Edits to a minibinder against a HotDog ACOT-type protein

The target was the HotDog ACOT-type domain-containing protein from Holzapfeliella floricola.

Target sequence: MLMKETLVQYQFTVEESDLNSGGILFGGRLMAILDNTMASAAQTLTTARMVTGSVDTIRFMRPIDLGETITIRAQVLQTKKRVAEVLAAVYNSRNKLTNYAVFTFVTVDKEVILPTIESQTDIEELLQENFENRVNTREKTHQRVFKLLKKGDL

Starting binder: MTIDWENLEETARRQVARLRREGVSDEDEQLRIMERMFGHLAELVDDPADLERMRAIPERFVRE

Folding the sequences together gives this model.
């Protein structure tokens, strides 16, 4: 499956009800928009339900003001078994990158094996680079923290 | 929040065309994928009329 075939693009214009007390787009609102847009991209892979497994990175680089039209572009970078890594990029009306995010989604059907993602461009290939290492590093960190939390000691 | 419907409809067209190119010729299977995709986006929608329009996209583009 080609990376471009997983593309979901969501555009909207910021209204007063979307703002925080500082008068810019509420970060919690943006996180909800990211999660649902990125889940929609993961859902292109399968008829099985996909759910958020982890929030791996969210970067906030520019504020988003009232009345701005923003574009979110979400694509699946790669899969392994039931897991999909999704990248989202957020652009303002001047086409400036305001945010990006990397989330991991998991199919709830344990018997599903997701299709692999083929890169077609040098940029796509670079985005896929070190995927296995990223997955392994995140898993090691998770297992360490989870084991400590199960002991009940903070 | 004001939705850009033209952009969403273009996404829907691309996805139906992709599913057909990949040999997913069964409209019910196409509809299941599309309903899950747009179901995620529908969770962002507060306005009842916009929600109804969002939820109608899968059938409208699969059956077209």
């Amino acid at each position: 499956m080609l990376m471009k075939e997983t593309l979901v693009q969501y555009q909207f214009t910021v209204e007063e009800s979307d703002l925080n007390s500082g008068g810019i787009l509420f970060g919690g609102r943006l996180m909800a928009i990211l999660d649902n847009t990125m889940a929609s991209a993961a859902q292109t892979l399968t008829t099985a339900r996909m759910v958020t497994g982890s929030v791996d990175t969210i970067r906030f680089m520019r504020p988003i003001d009232l009345g701005e039209t923003i574009t979110i572009r979400a694509q699946v970078l790669q899969t392994k078994k039931r897991v999909a890594e999704v990248l989202a990029a957020v652009y303002n009306s001047r086409n400036k990158l305001t945010n990006y995010a990397v989330f991991t989604f998991v199919t709830v059907d344990k018997e599903v094996i997701l299709p692999t993602i083929e890169s077609q461009t040098d940029i796509e290939e670079l985005l896929q680079e070190n995927f296995e290492n990223r997955v392994n590093t995140r898993e090691k960190t998770h297992q360490r923290v989870f084991k400590l939390l199960k002991k009940g000691d903070l | 929040m004001t939705i850009d419907w033209e952009n969403l409809e273009e996404t829907a067209r691309r996805q139906v065309a992709r599913l057909r190119r990949e040999g997913v010729s069964d409209e019910d299977e196409q509809l299941r994928i599309m309903e899950r995709m747009f179901g995620h986006l529908a969770e962002l929608v507060d306005d009842p009329a916009d929600l109804e329009r969002m939820r109608a996209i899968p059938e409208r583009f699969v059956r077209e």

All structures and binding outcomes described here were computed by a prediction model, not measured.

Step 1. Introducing I3V+D4Q into the binder greatly raised its predicted affinity for the target. Both residues lay in the binder's N-terminal loop, alongside a target strand. I3 had only grazed target Y10 and Q11, whereas V3 packed against Y10. Q4 kept the aspartate's backbone pairing with target Q11, but also rested on F12 and hydrogen-bonded to T13, presumably because it reached farther. The pair became the reference.

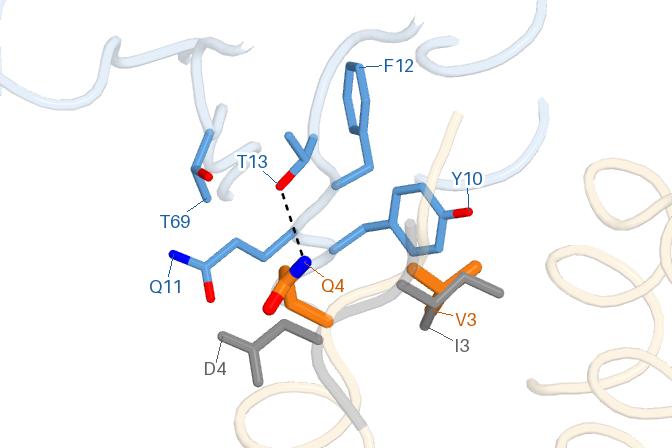
Binder edits D4Q and I3V near target Y10, Q11, F12, T13 and T69, with old side chains gray, new ones orange and target residues blue. Only one of the repeated predictions is pictured each time, with dashes for its possible hydrogen bonds; the text goes by what most predictions agree on, which may be fewer bonds.

Step 2. Once V3M+R21H+R36E+E43D was in the sequence, predicted affinity was far lower. In helix 2, binder R36 had lain against target Q43, A48 and R49 and hydrogen-bonded to the T47 backbone. E36 formed a salt bridge with R49 but gave up that hydrogen bond and much of the packing, possibly a poor trade. H21 lost the salt bridge to target E5, while M3 and D43 behaved like their predecessors. The reference stayed.

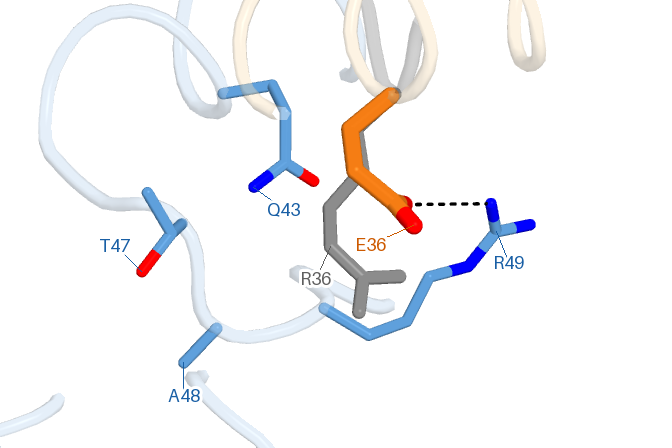
Binder edit R36E with target Q43, T47, A48 and R49.

Step 3. For T2K+I33W, the model expected binding to rise. Binder I33, in helix 2, had packed only on target T47, while the broad tryptophan ring covered L45, T46 and T47, where a target helix runs into a loop. K2 kept the backbone pairing with target T13 but lost the threonine's hydrogen bonds to E15. The wider coverage was the likelier source of the gain, and both edits were carried forward.

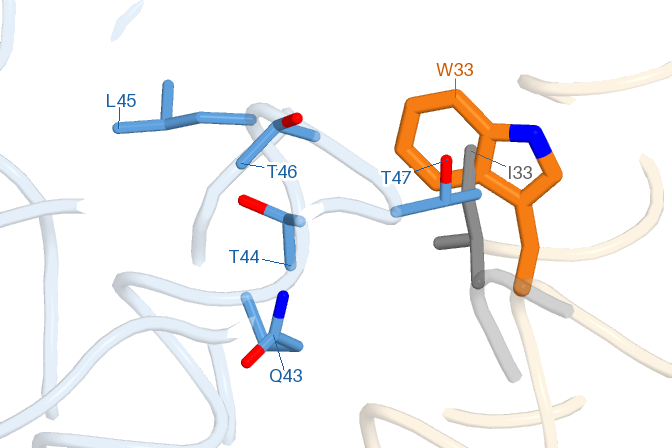
Binder edit I33W with target Q43 through T47.

Step 4. Introducing R14Q+H40N left the binder's predicted affinity about the same. Binder R14 had barely reached the target, and Q14 made no lasting contact. H40 had packed along the target helix at A39, S40 and Q43, hydrogen-bonding to Q43; the smaller asparagine settled on N36 instead. The histidine's contacts therefore looked replaceable. The reference was unchanged.

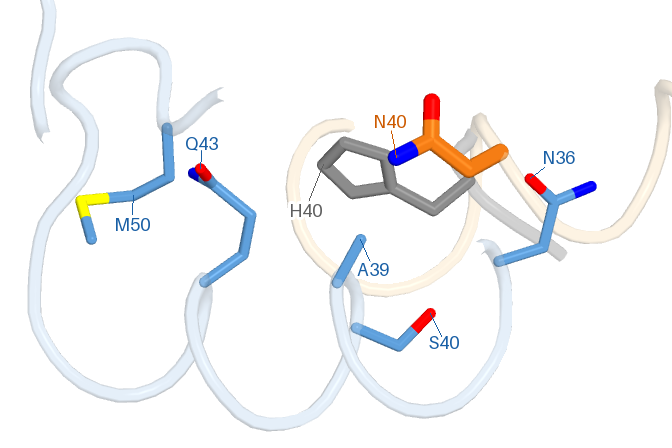
Binder edit H40N with target N36, A39, S40, Q43 and M50.

Step 5. With Q4H+W33Q in the sequence, affinity was predicted to be essentially unchanged. Binder H4 preserved the glutamine's contacts, including the hydrogen bond to target T13, and also touched T69. Q33 exchanged the ring's broad packing for hydrogen bonds to the target backbone at Q43, T44, T46 and T47. Apparently a polar side chain could also serve this helix end. Neither edit was kept.

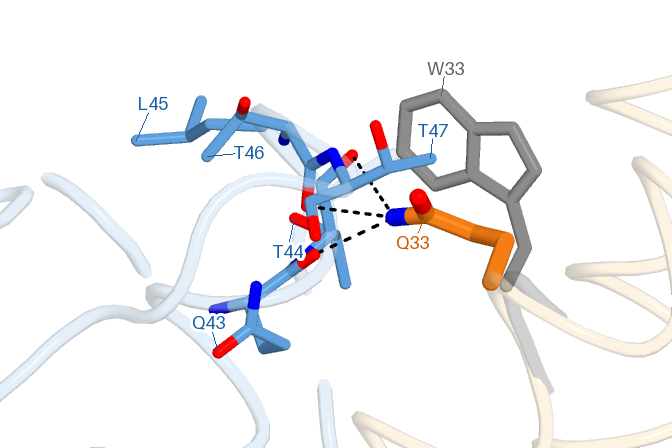
Binder edit W33Q with target Q43 through T47.

Step 6. For K2R+L41E, the model expected binding to fall. Binder L41 had packed against target T37 and S40. The glutamate hydrogen-bonded to S40 but pressed on Y10 and N36, and partly burying its charge was probably costly. R2 added packing on target E15, while binder M1 and V3 slipped off Y10. The reference stood.

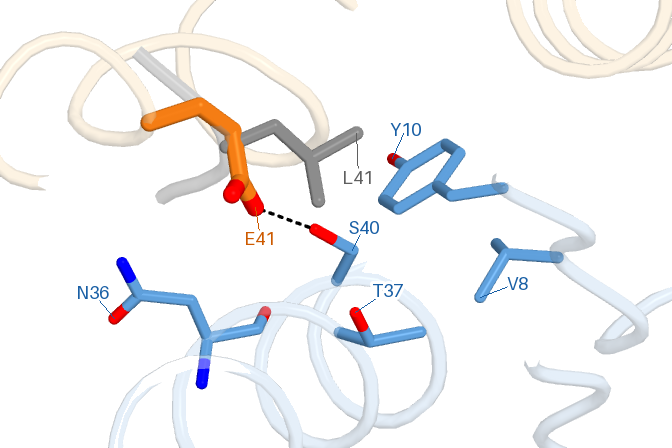
Binder edit L41E with target V8, Y10, N36, T37 and S40.

Step 7. Introducing M1Y+Q4H+L8K+R18Y sharply lowered the binder's predicted affinity, and the model could no longer place it reliably. In the reference, binder M1 and L8 both packed on target Y10, and R18 hydrogen-bonded to the T44 backbone. Q4H had been tolerated in step 5, so suspicion fell on the others: a bulkier, more polar residue 1, a charge beside the Y10 ring, and the missing arginine. The variant was dropped.

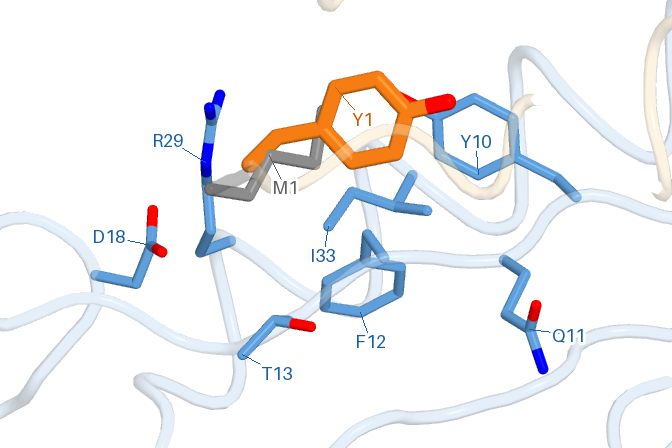
Binder edit M1Y, laid onto the earlier design's pose, with target Y10 through T13, D18, R29 and I33.

Step 8. Once K2R+R18N was in place, predicted affinity was lower. In helix 1, binder R18 had packed on target M1 and E5 and reached the T44 backbone. The short asparagine engaged only E5, and binder Q15 lost its hydrogen bond to the E5 backbone. Lost reach was a plausible cause, although K2R, again packing on target E15, had also been present in step 6 and could not be cleared. The reference remained.

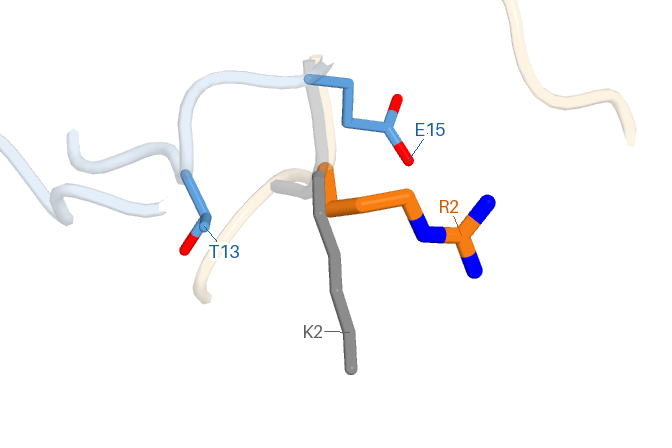
Binder edit K2R with target T13 and E15.

Step 9. For N7S+F38P, the model expected binding to fall steeply. Binder N7 had packed on target Q9, whereas the serine lay against Y10 and Q11 and hydrogen-bonded to the Q11 backbone. The binder shifted, and its M1 and V3 left target Y10. Binder F38 had hardly touched the target, so the proline may have acted by distorting helix 2. Both edits were discarded.

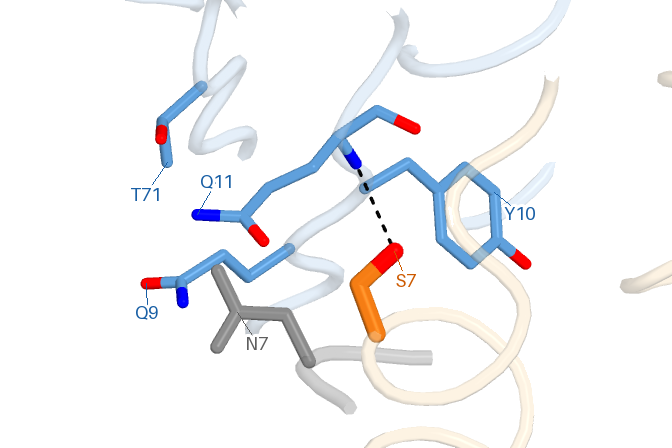
Binder edit N7S with target Q9, Y10, Q11 and T71.

Step 10. Introducing Q4I+R14E+F38W+E43K made the binder's predicted affinity much weaker. Binder I4 kept the backbone pairing with target Q11 but had no polar group for T13, and K43 lost the glutamate's hydrogen bond to target N36. Neither E14 nor W38 held a steady contact. This second setback involving binder F38 hinted at a role in the binder's own fold, though the contacts could not show that. The reference was retained.

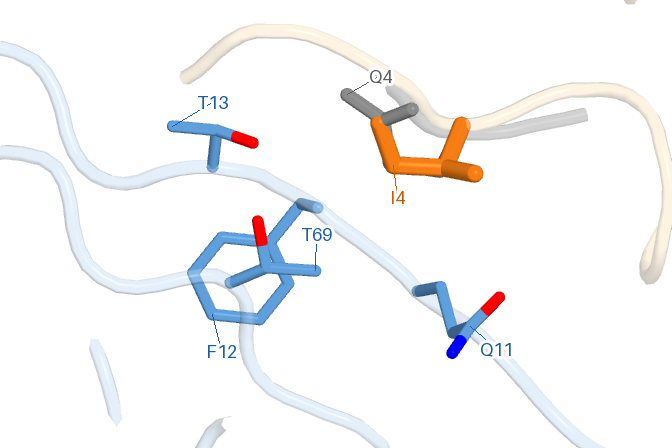
Binder edit Q4I with target Q11, F12, T13 and T69.

Step 11. Once K2Y+R21N was in the sequence, predicted affinity barely moved. Binder Y2 kept the backbone pairing with target T13 and leaned on E15. N21 gave up the salt bridge to target E5 at no evident net cost, suggesting that the same loss had not been the main trouble in step 2. The reference did not change.

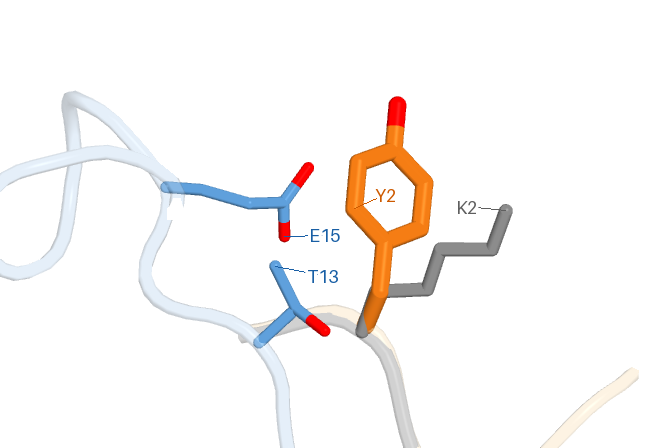
Binder edit K2Y with target T13 and E15.

Step 12. For N7M+W33N, the model expected binding to weaken. Binder M7 extended its packing from target Q9 to Q11 and T71, but N33 only brushed T47. Asparagine was probably too short either to cover the target loop as tryptophan had or to reach its backbone as glutamine had. Neither edit went forward.

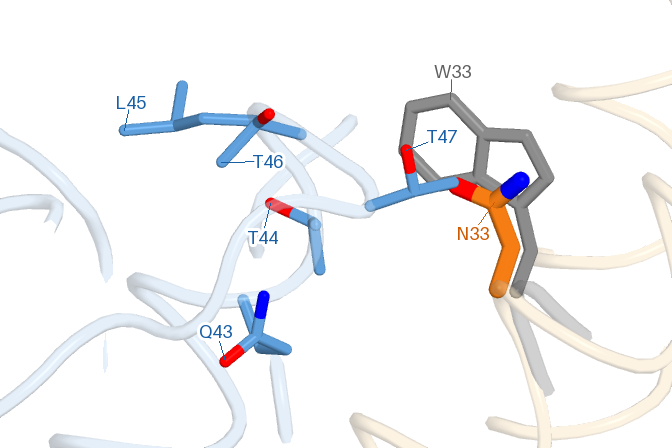
Binder edit W33N with target Q43 through T47.

Step 13. Introducing M1F+V3I+N7A+E22K raised the binder's predicted affinity. Binder F1 kept the methionine's packing on target Y10, F12 and I33 and added R29. In helix 1, E22 had placed a like charge beside target E5, and K22 turned that repulsion into a salt bridge. I3 and A7 kept their predecessors' contacts, while binder L41 and M54 moved onto target Y10. The charge reversal was an appealing explanation but was not tested alone. This became the reference.

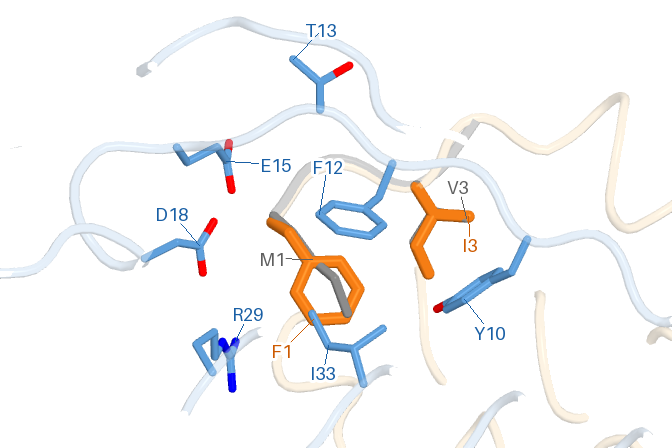
Binder edits M1F and V3I with target Y10, F12, T13, E15, D18, R29 and I33.

Step 14. With F1M+I3P in place, predicted affinity was lower. Binder M1 lost the contact with target R29, and P3 only skimmed the strand where isoleucine had packed on Y10. Binder L41 and M54 also left Y10. Proline restricts the backbone and may have suited this extended segment poorly. The reference stayed.

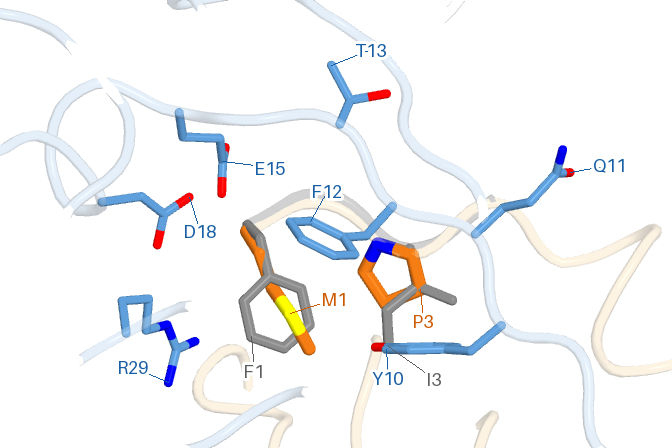
Binder edits F1M and I3P with target Y10 through T13, E15, D18 and R29.

Step 15. For R18Y+R32L+R36E+L44K, the model expected binding to drop sharply and found no convincing placement for the binder. The edits removed the arginines that had hydrogen-bonded to the target backbone, binder R18 at T44 and R36 at T47. They also put a charge where binder L44 had packed on target A32, I33 and N36. Any of these could have mattered, while binder R32 had been peripheral. The variant was set aside.

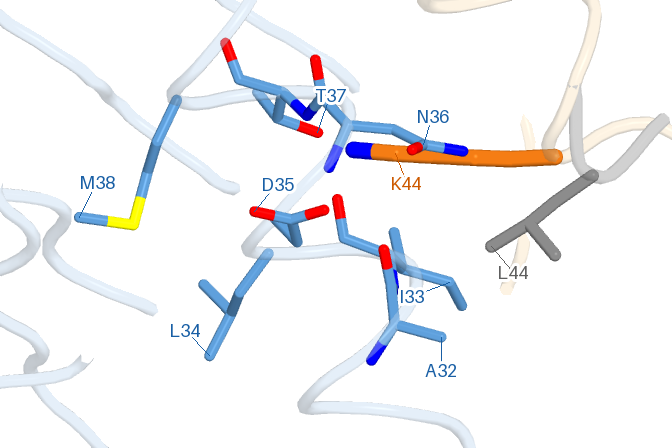
Binder edit L44K, laid onto the earlier design's pose, with target A32 through M38.

Step 16. Introducing L8T+M37I kept the binder's predicted affinity roughly where it was. Binder T8 still packed on target Y10, and I37 reproduced the methionine's contacts with target S40, Q43 and T44. Binder F1 and I3 left Y10 as A7 and T11 moved onto it, so there seemed to be several ways to cover that ring. The reference was kept.

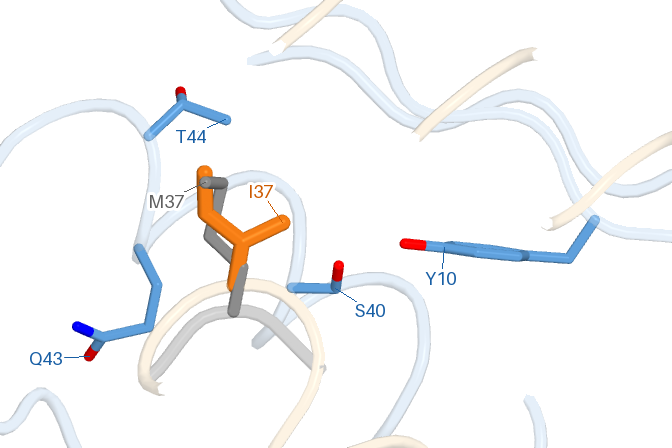
Binder edit M37I with target Y10, S40, Q43 and T44.

Step 17. Once F1M+K2T+Q4N+K22A was in the sequence, predicted affinity was lower. The shorter N4 hydrogen-bonded to target Q11 but no longer reached F12 or T13, and A22 gave up the salt bridge to target E5. Binder M1 lost its contacts with target R29 and E15, while T2 picked up a hydrogen bond to E15. The decline was consistent with undoing earlier gains at positions 4 and 22, and the reference stood.

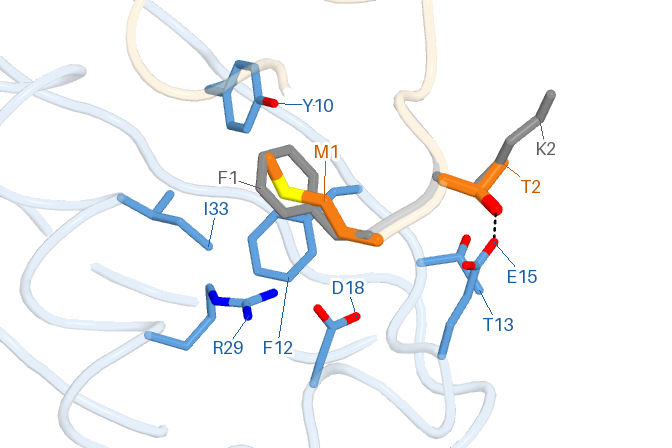
Binder edits F1M and K2T with target Y10, F12, T13, E15, D18, R29 and I33.

Step 18. For F1M+E64Q, the model expected binding to hold. Binder residue 64 made no steady target contact in either form, so this came close to testing F1M alone. Methionine lost target R29 but kept Y10, F12 and I33. That suggested phenylalanine had added little in step 13, and that the declines in steps 14 and 17 came mainly from the other edits. The reference was unchanged.

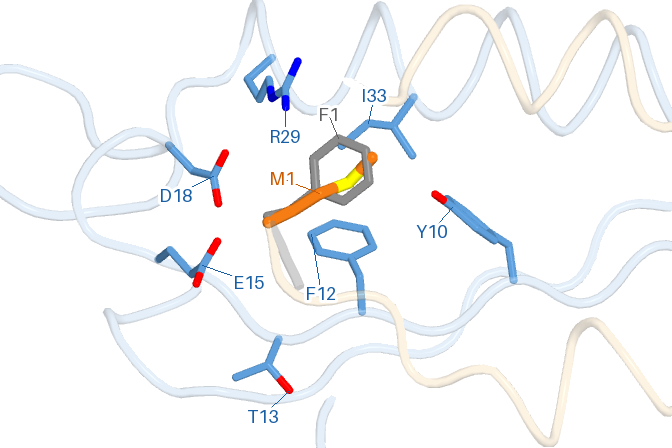
Binder edit F1M with target Y10, F12, T13, E15, D18, R29 and I33.

Step 19. Introducing F1L+H40S also left predicted affinity about the same. Binder L1 lost target Y10 but packed on F12, D18, R29 and I33, keeping the backbone hydrogen bonds to E15 and D18. Binder S40 traded the histidine's contacts along the target helix for packing and a hydrogen bond at N36, echoing step 4. Neither edit was adopted.

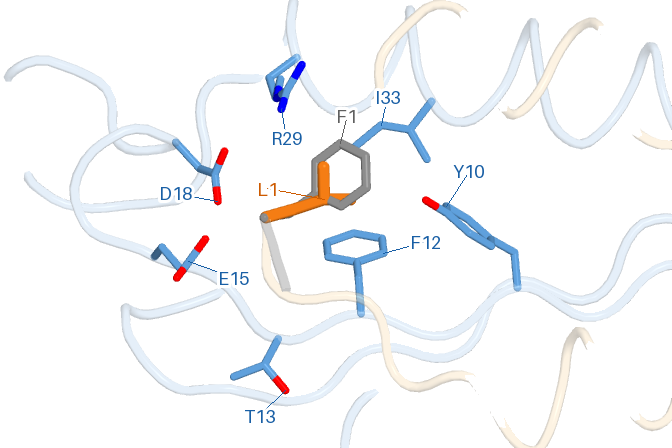
Binder edit F1L with target Y10, F12, T13, E15, D18, R29 and I33.

The best design was the reference from step 13, predicted to bind far better than the start and with a confidently modelled interface. Its net edits were M1F+T2K+D4Q+N7A+E22K+I33W, position 3 having returned to isoleucine.

Final binder: FKIQWEALEETARRQVARLRRKGVSDEDEQLRWMERMFGHLAELVDDPADLERMRAIPERFVRE

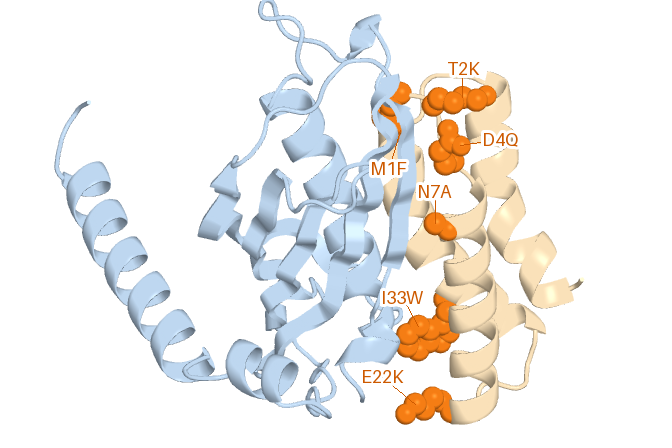
The final complex, with the target pale blue, the binder pale orange and side chains that differ from the start as orange spheres.

The predictions favored a binder whose N-terminal loop paired its backbone with target Q11 and T13. Binder position 1 suited a nonpolar residue against target F12 and I33, with F, M and L all serving. Position 2 accepted K or Y, position 3 suited V or I, and position 4 favored a polar side chain able to reach target T13, such as Q or H. Uncharged residues at 8 and 41 covered target Y10, with L44 against the neighboring target helix.

Farther along, the predictions favored arginines at binder 18 and 36 to reach the target backbone at T44 and T47, lysine at 22 beside target E5, and W or Q at 33 for the end of the target helix. Binder positions 21, 37 and 40 allowed some variation. The changes to avoid were proline at 3 or 38, a charge at 8, 41 or 44, a short side chain at 4 or 33, and the loss of R18, R36 or F38. Each of these came with other edits, so the individual penalties remained inferences.